# Side-chain changes in a nanobody directed at CheX

The starting design is a 125-residue nanobody modelled against a helical face of chemotaxis protein CheX from Eubacteriales. All structures and binding effects here are model predictions, and experiments could show otherwise.

Target sequence: MNVEVINPFIQGTKQVLKTVCNVDSKMGKVFVKNKPFDDKLNITIGIFGDIKGKVNYSFDLSVALFIASKMMFMEVTTLDDISKSAICELSNMISGAIATVFSNNDKFVDITPPVFEENFNSCDVEKFISIPLELEPNKIFEINVWIEG

Starting nanobody: QVQLQESGGGLVQAGGSLRLSCAASGGTSSIYAMGWFRQAPGKEREFVAASNLIVGYTYYADSVRGRFTISRDNAKNTVYLEMNSLKPEDTAVYYCAARLRPVGLLYYREFYLFWGQGTQVTVSS

Predicted complex (target, then binder):
């Protein structure tokens, strides 16, 4: 995995987190992960076109509530259908921003509807490139990327 | 207060094209997303397409995906719906709608607080 393939995911995510949640996220070390979803909340989006693969956003409940509170301009203390849909909308914005960064390099991609899963227990791919973003101390928003080919 | 004005409706033959416009005024700096809904006689108002104005992300109903394109002109606070390969089933009043907060997915009708008067699109066979 080279930097050209990873960078759009980082740029798009950081931009949206800043714009929508007013968060200056800090990138941690990029690493490879075999099973990214254990005991985490997950949103998975498929990517197809000039680049084919999957993007998964993985985070603890505290991060989900933090994001939902920022998006809804109120304190969110439980995760319900409305707050889940807000987080799914954030993931759509991130994926759209990533697609725009790819298009600036003449690679055109489209995305599938997001799938929210509280206990992801199956994975049809072996490895993901994992990019942890620290939103605040101990609040990690993890981007997990699998690219075909 | 946000006000929306649609234009561009009319009569067109099946297979034809039409471009709708929606101009927003009044408090437009707070708009999160704008979109299009349509209502055929005797049916509920249904989602057609929307664009997030923060990053330009777009979403389409399955019935129009590949035929309709939503776009925007930021300088004019205007969104457009380019409708191609029109079918008689596309006949409806088309409403522009706007929402101020990212509280749900773009197709959630209940979060669109501001609506235009509607413009009639009629597709003859």
């Amino acid at each position: 995995m080279n930097v050209e393939v990873i960078n759009p995911f980082i740029q798009g995510t950081k931009q949206v987190l800043k714009t929508v949640c007013n968060v200056d996220s800090k990138m941690g070390k990029v690493f490879v992960k075999n099973k990214p979803f254990d005991d985490k909340l997950n949103i998975t989006i498929g990517i197809f076109g000039d680049i084919k693969g999957k993007v998964n956003y993985s985070f603890d409940l505290s991060v989900a509530l933090f994001i939902a509170s920022k998006m809804m301009f109120m304190e969110v203390t439980t995760l319900d259908d409305i707050s889940k849909s807000a987080i799914c909308e954030l993931s759509n914005m991130i994926s759209g921003a990533i697609a725009t960064v790819f298009s600036n390099n003449d690679k055109f991609v489209d995305i599938t509807p997001p799938v929210f899963e509280e206990n992801f227990n199956s994975c049809d791919v072996e490895k993901f490139i994992s990019i942890p973003l620290e939103l605040e101390p101990n609040k990690i928003f993890e981007i997990n990327v699998w690219i075909e080919g | 207060q946000v006000q929306l004005q649609e234009s561009g409706g009319g009569l067109v033959q099946a297979g034809g094209s039409l471009r709708l416009s929606c101009a927003a005024s009044g408090g437009t700096s707070s708009i999160y997303a704008m979109g299009w809904f349509r209502q055929a006689p005797g049916k509920e108002r249904e989602f057609v397409a929307a664009s997030n104005l923060i990053v330009g992300y777009t979403y389409y109903a399955d019935s129009v995906r590949g035929r309709f394109t939503i776009s925007r002109d930021n300088a004019k606070n205007t969104v457009y719906l380019e409708m191609n390969s029109l079918k008689p089933e596309d006949t409806a009043v088309y409403y522009c709608a706007a929402r101020l907060r990212p509280v749900g997915l773009l197709y959630y009708r209940e979060f669109y607080l501001f609506w235009g008067q509607g413009t009639q699109v009629t597709v003859s066979s």

Residues are numbered sequentially along each chain, without an antibody numbering scheme, and all mutations are in the nanobody. Y32 in CDR1 hydrogen-bonds to target E89 and lies against target E89 and M93. In CDR2, N52 and V55 also meet target M93, while Y57 touches target E89 and hydrogen-bonds to target N92. In CDR3, P102 and V103 cover target M71 and M72, L105 and L106 flank target E89, and Y108 and F111 reach target S85 and I82. Each trial mutates the incumbent, the best design so far.

## Trial 1: P102F

Against the incumbent, the P102F variant loses on predicted affinity. P102 rests on target M71, whereas the phenylalanine variant has no reliable placement on CheX. An aromatic ring can suit methionine, but this one may be too bulky, and it gives up proline's constraint on CDR3.

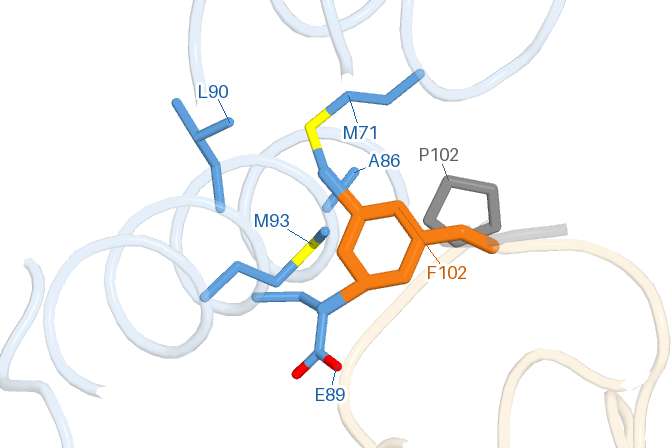
P102F near target M71 and M93, with the old side chain gray, the new one orange and target residues blue. Only one of the repeated predictions is pictured each time, with dashes for its possible hydrogen bonds; a bond that most other predictions lack is treated as absent in the text.

## Trial 2: L105G and Y108F

With L105G and Y108F, the modelled association is weaker than in the incumbent. L105 lies against target C88 and E89, and Y108 against target S85. The variant, which cannot be positioned with confidence, lacks both the leucine side chain and the tyrosine hydroxyl. Either loss could be responsible.

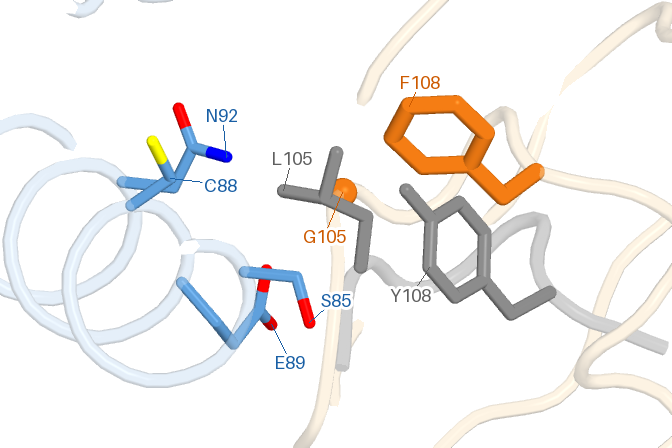
L105G and Y108F with target S85, C88, E89 and N92.

## Trial 3: Y32A and G104V

Together, Y32A and G104V are predicted to disfavor binding. Alanine cannot supply Y32's hydrogen bond to target E89 or its cover of target M93. Valine adds branching where G104 only grazes target S85, A86 and E89. No dependable pose emerges, and the two effects cannot be separated.

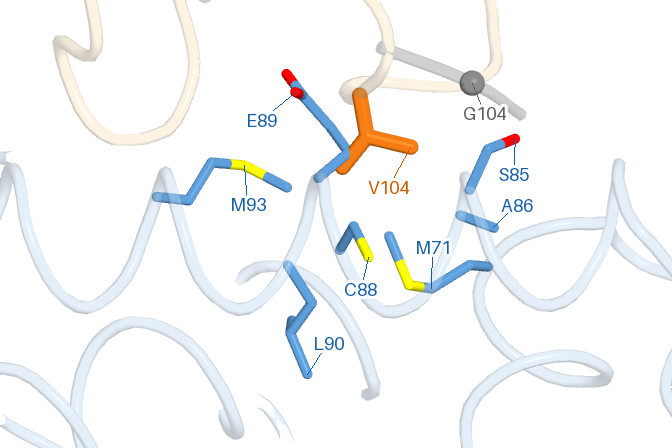
G104V laid onto the earlier design's pose, near target S85, A86 and E89.

## Trial 4: L106I

The L106I mutant should bind more avidly than the incumbent, according to the model. L106 leans on target E89, whereas I106 hydrogen-bonds to it through the backbone. Branching closer to the main chain may favor a CDR3 conformation that presents this bond. L106I is carried forward.

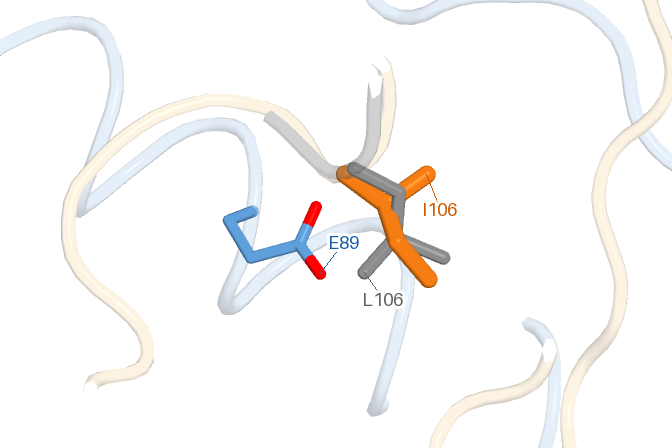
L106I beside target E89.

## Trial 5: P102E and Y107F

Against the new incumbent, P102E with Y107F likely loses on binding by a wide margin, and its pose is uncertain. Glutamate puts a charge where proline meets nonpolar target M71, while Y107 has no persistent target contact at this stage. Losing proline is a plausible cause, as in trial 1, but Y107F may contribute.

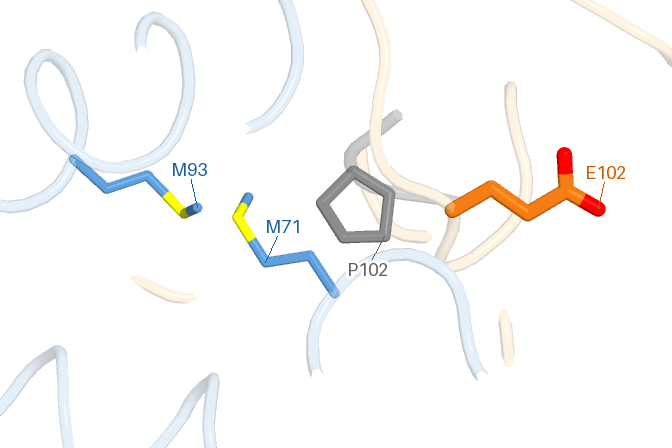
P102E laid onto the earlier design's pose, near target M71 and M93.

## Trial 6: Y32L and G104I

Predicted engagement of the target falls sharply with Y32L and G104I, leaving no credible pose. Leucine could offer target M93 a nonpolar surface but cannot reproduce Y32's hydrogen bond to target E89. Isoleucine at 104 may also crowd the target helix that glycine skims. Neither explanation is isolated.

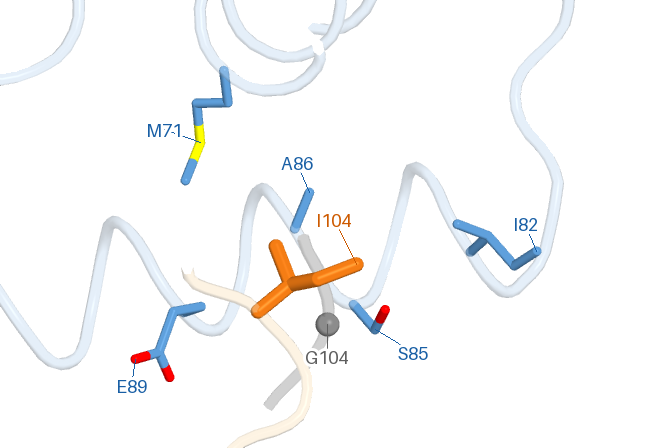
G104I laid onto the earlier design's pose, near target S85, A86 and E89.

## Trial 7: I106F

The I106F variant loses heavily on predicted affinity. I106 has a backbone hydrogen bond to target E89, and the variant's placement is unresolved. Phenylalanine has the same backbone groups, so its larger ring may disturb the loop geometry. Isoleucine fares better than both leucine and phenylalanine, suggesting that shape matters more than nonpolar bulk.

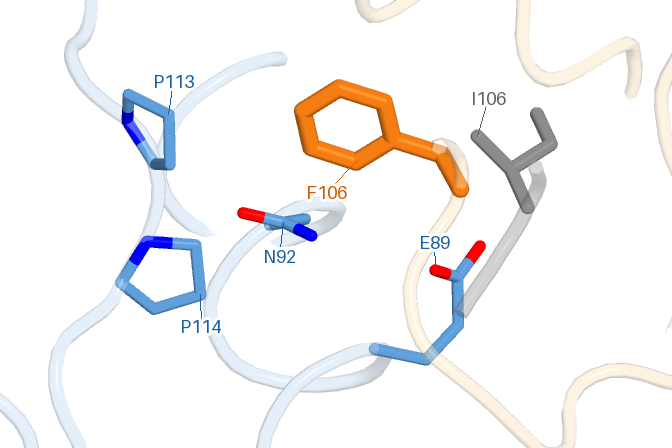
I106F with target E89, N92, P113 and P114.

## Trial 8: L105R

In the L105R variant, the computed association is much weaker than in the incumbent. L105 now sits against target C88 and P114, a nonpolar patch that seems poorly suited to a long, charged side chain. Although target E89 is nearby, no reliable pose emerges to support a salt bridge.

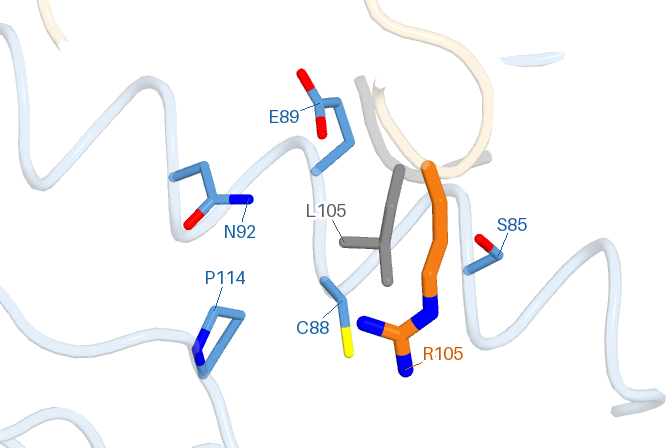
L105R with target C88, E89 and P114.

## Trial 9: G104L

G104L in CDR3 strongly disfavors binding in the model and yields no trustworthy pose. This mutation isolates position 104, so losing glycine is enough to do harm. Its light contact with target S85, A86 and E89 may reflect a tight space, or the loop may need glycine's backbone freedom. Both readings fit the valine and isoleucine variants.

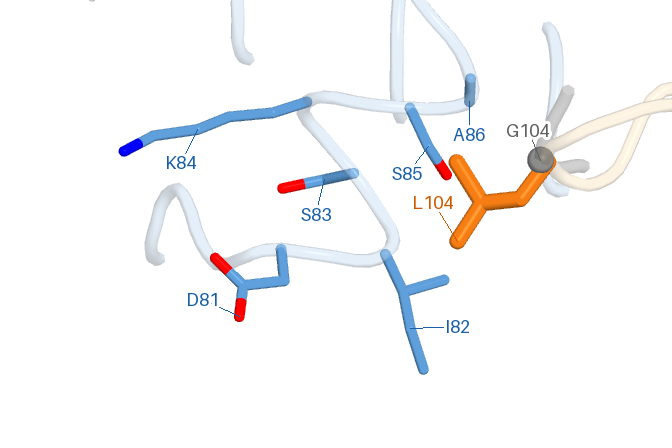
G104L laid onto the earlier design's pose, near target I82, S85 and A86.

## Trial 10: Y32F and V55L

The Y32F and V55L double mutant is expected to bind far less avidly than the incumbent. Phenylalanine keeps the ring but lacks the hydroxyl that bonds to target E89, while leucine moves the branch point of a side chain touching target M93. The pose is uncertain. Every Y32 replacement so far removes the hydroxyl, but each comes with another mutation.

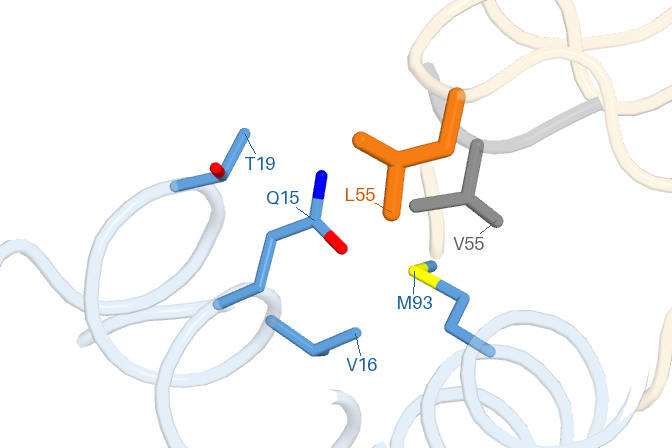
V55L with target V16, T19 and M93.

## Trial 11: Y57F and I106L

Y57F with I106L likely loses badly on binding and has no well-defined pose. In the incumbent, Y57 hydrogen-bonds to target E89 and lies over target N92, M93 and G96. Phenylalanine cannot form that bond, and I106L reverses the predicted gain of trial 4. Since the starting design does adopt a pose with L106, the missing hydroxyl probably adds to the loss.

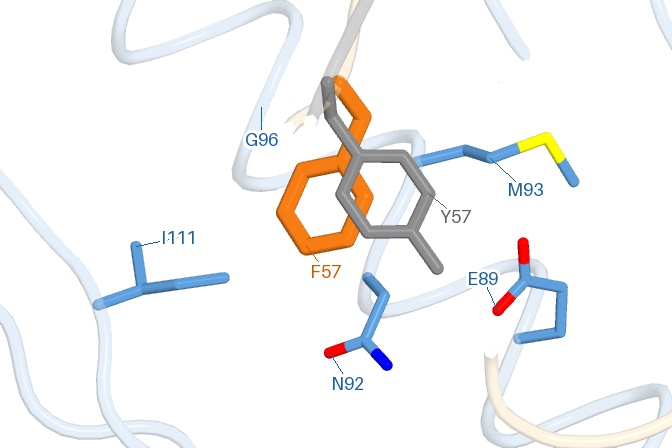
Y57F with target E89, N92, M93 and G96.

## Trial 12: V55I

Modelled engagement of the target intensifies with V55I. Valine touches target M93, and isoleucine keeps that contact while extending to target G96. The added carbon appears to cover helix surface that glycine leaves exposed, and valine's branching near the backbone, absent from the leucine of trial 10, is preserved. V55I is carried forward.

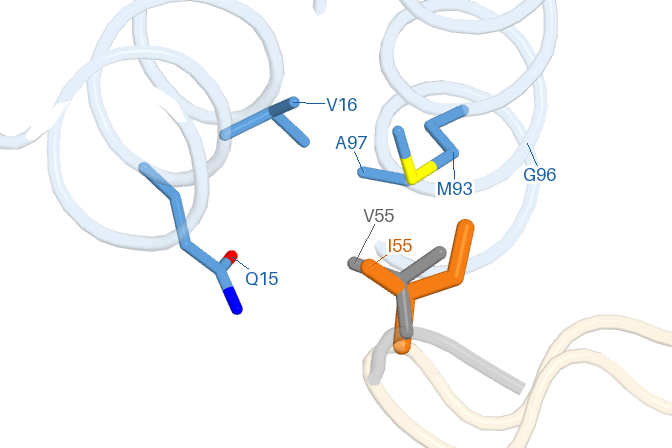
V55I with target M93, G96 and A97.

## Trial 13: L53S and G56P

The variant with L53S and G56P wins decisively on predicted affinity. Position 53 has no lasting target contact as either residue, and neither does G56, but P56 meets target T100. Nanobody I54 also gains contact with target M93, and I55 with target A97. Proline may stiffen CDR2 in a favorable shape, and serine may remove an unused nonpolar group, but the credit cannot be divided. Both mutations are carried forward.

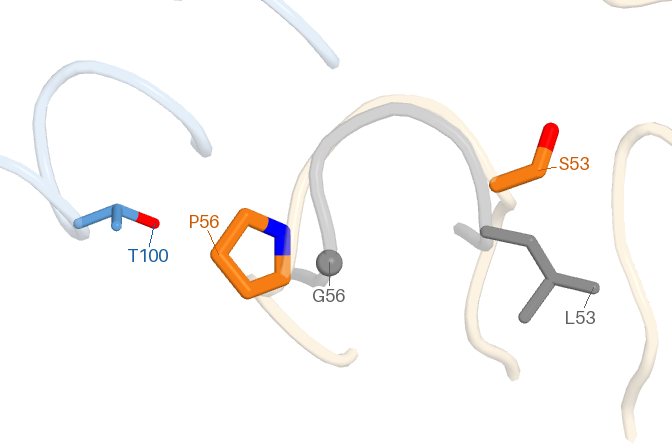
G56P and L53S, shown with target T100.

## Trial 14: Y59H

With Y59H, the predicted association is far weaker than in the incumbent. Y59 in CDR2 lies against target N92 and hydrogen-bonds to its backbone, whereas histidine, probably too short, keeps no stable contact. Nanobody I54 loses target M93, and Y57 loses target G96 and A99. New contacts from I55, Y57 and F111 to target V16, N92 and I82, respectively, evidently do not compensate.

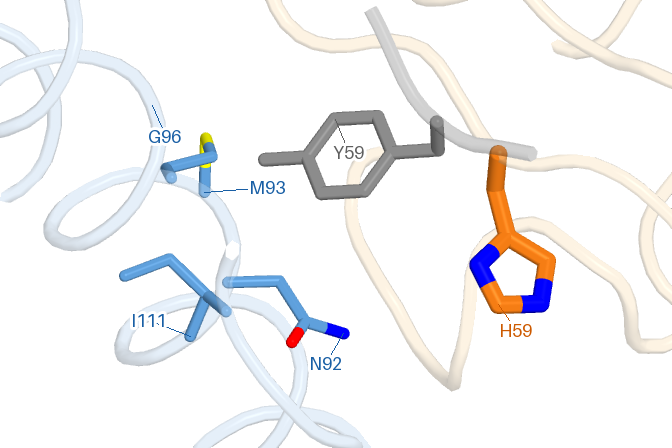
Y59H with target N92, M93, G96 and I111.

## Trial 15: Y107Q

Y107Q in CDR3 is predicted to disfavor binding strongly. Y107, uninvolved in trial 5, now hydrogen-bonds to target N92 and presses against target N92 and P113. Glutamine keeps a hydrogen bond to N92 but loses the close packing. The ring's broad surface therefore seems important in this pose.

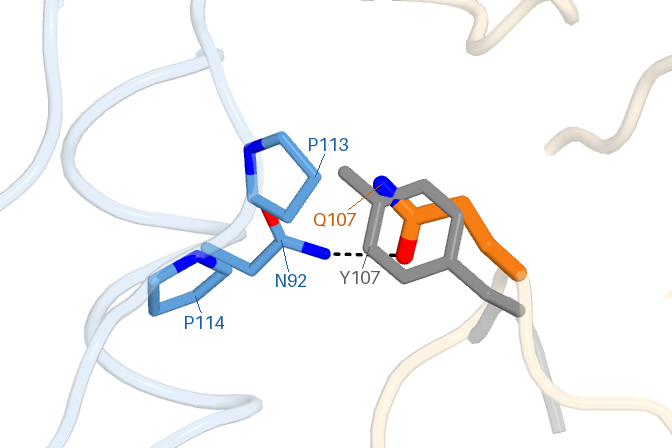
Y107Q with target N92, P113 and P114.

## Trial 16: V103T

The V103T mutant is expected to bind about as well as the incumbent. V103 in CDR3 touches target M72 and A86, while threonine retains only M72, and nanobody Y32 loses its packing against target E89. Threonine's similar shape may preserve the fit, though the contacts do not explain why these losses matter so little. The incumbent keeps valine.

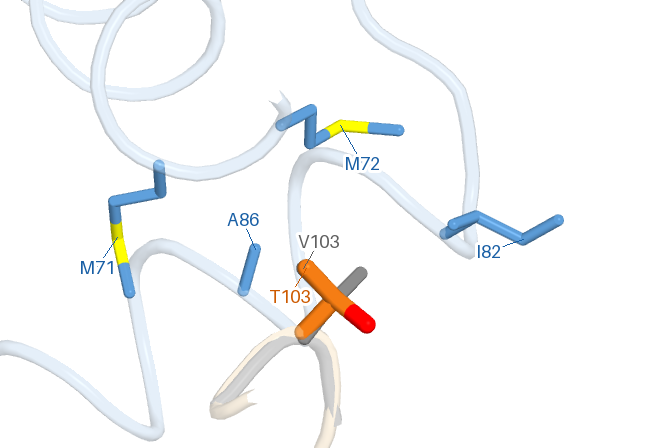
V103T with target M71, M72, I82 and A86.

## Final design

The best design overall comes from trial 13 and carries L53S, V55I, G56P and L106I. It has a confidently modelled interface and is predicted to bind far better than the starting design.

Final nanobody: QVQLQESGGGLVQAGGSLRLSCAASGGTSSIYAMGWFRQAPGKEREFVAASNSIIPYTYYADSVRGRFTISRDNAKNTVYLEMNSLKPEDTAVYYCAARLRPVGLIYYREFYLFWGQGTQVTVSS

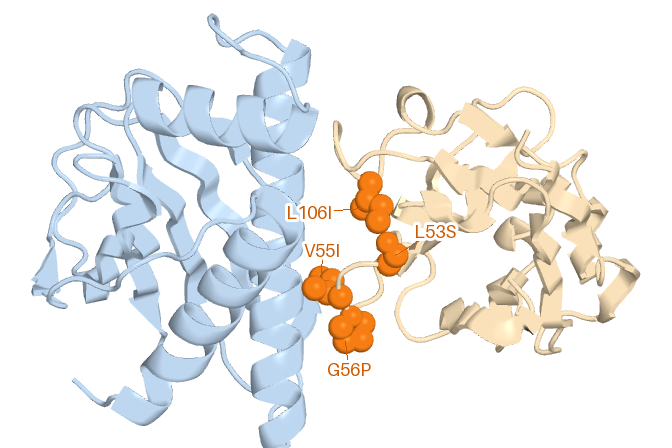
The final complex, with the target pale blue, the nanobody pale orange and side chains that differ from the start as orange spheres.

## What the predictions favor against CheX

The interface centers on target E89, N92 and M93. The predictions favor hydrogen bonds to E89 from Y32 and the I106 backbone, and tyrosines at nanobody positions 59 and 107 that both bond to and cover N92. In the final pose, nanobody Y57 hydrogen-bonds to target D110 and the backbone of target I111, and framework R65 forms a salt bridge with D110, although R65 is untested.

Around this center, the favored side chains are mostly aliphatic. Nanobody I54, I55 and P56 cover the helix from target M93 to T100. P102 meets target M71 and M93, V103 meets target M72 and A86, and L105 meets target C88 and P114. Isoleucine is preferred at nanobody positions 55 and 106, and threonine is tolerated at 103.

The predictions argue against a side chain at nanobody position 104, phenylalanine at 102 or 106, arginine at 105, histidine at 59 and glutamine at 107. Charge at 102 and loss of the hydroxyl at 32 or 57 also look unfavorable, though those changes appear only in paired trials.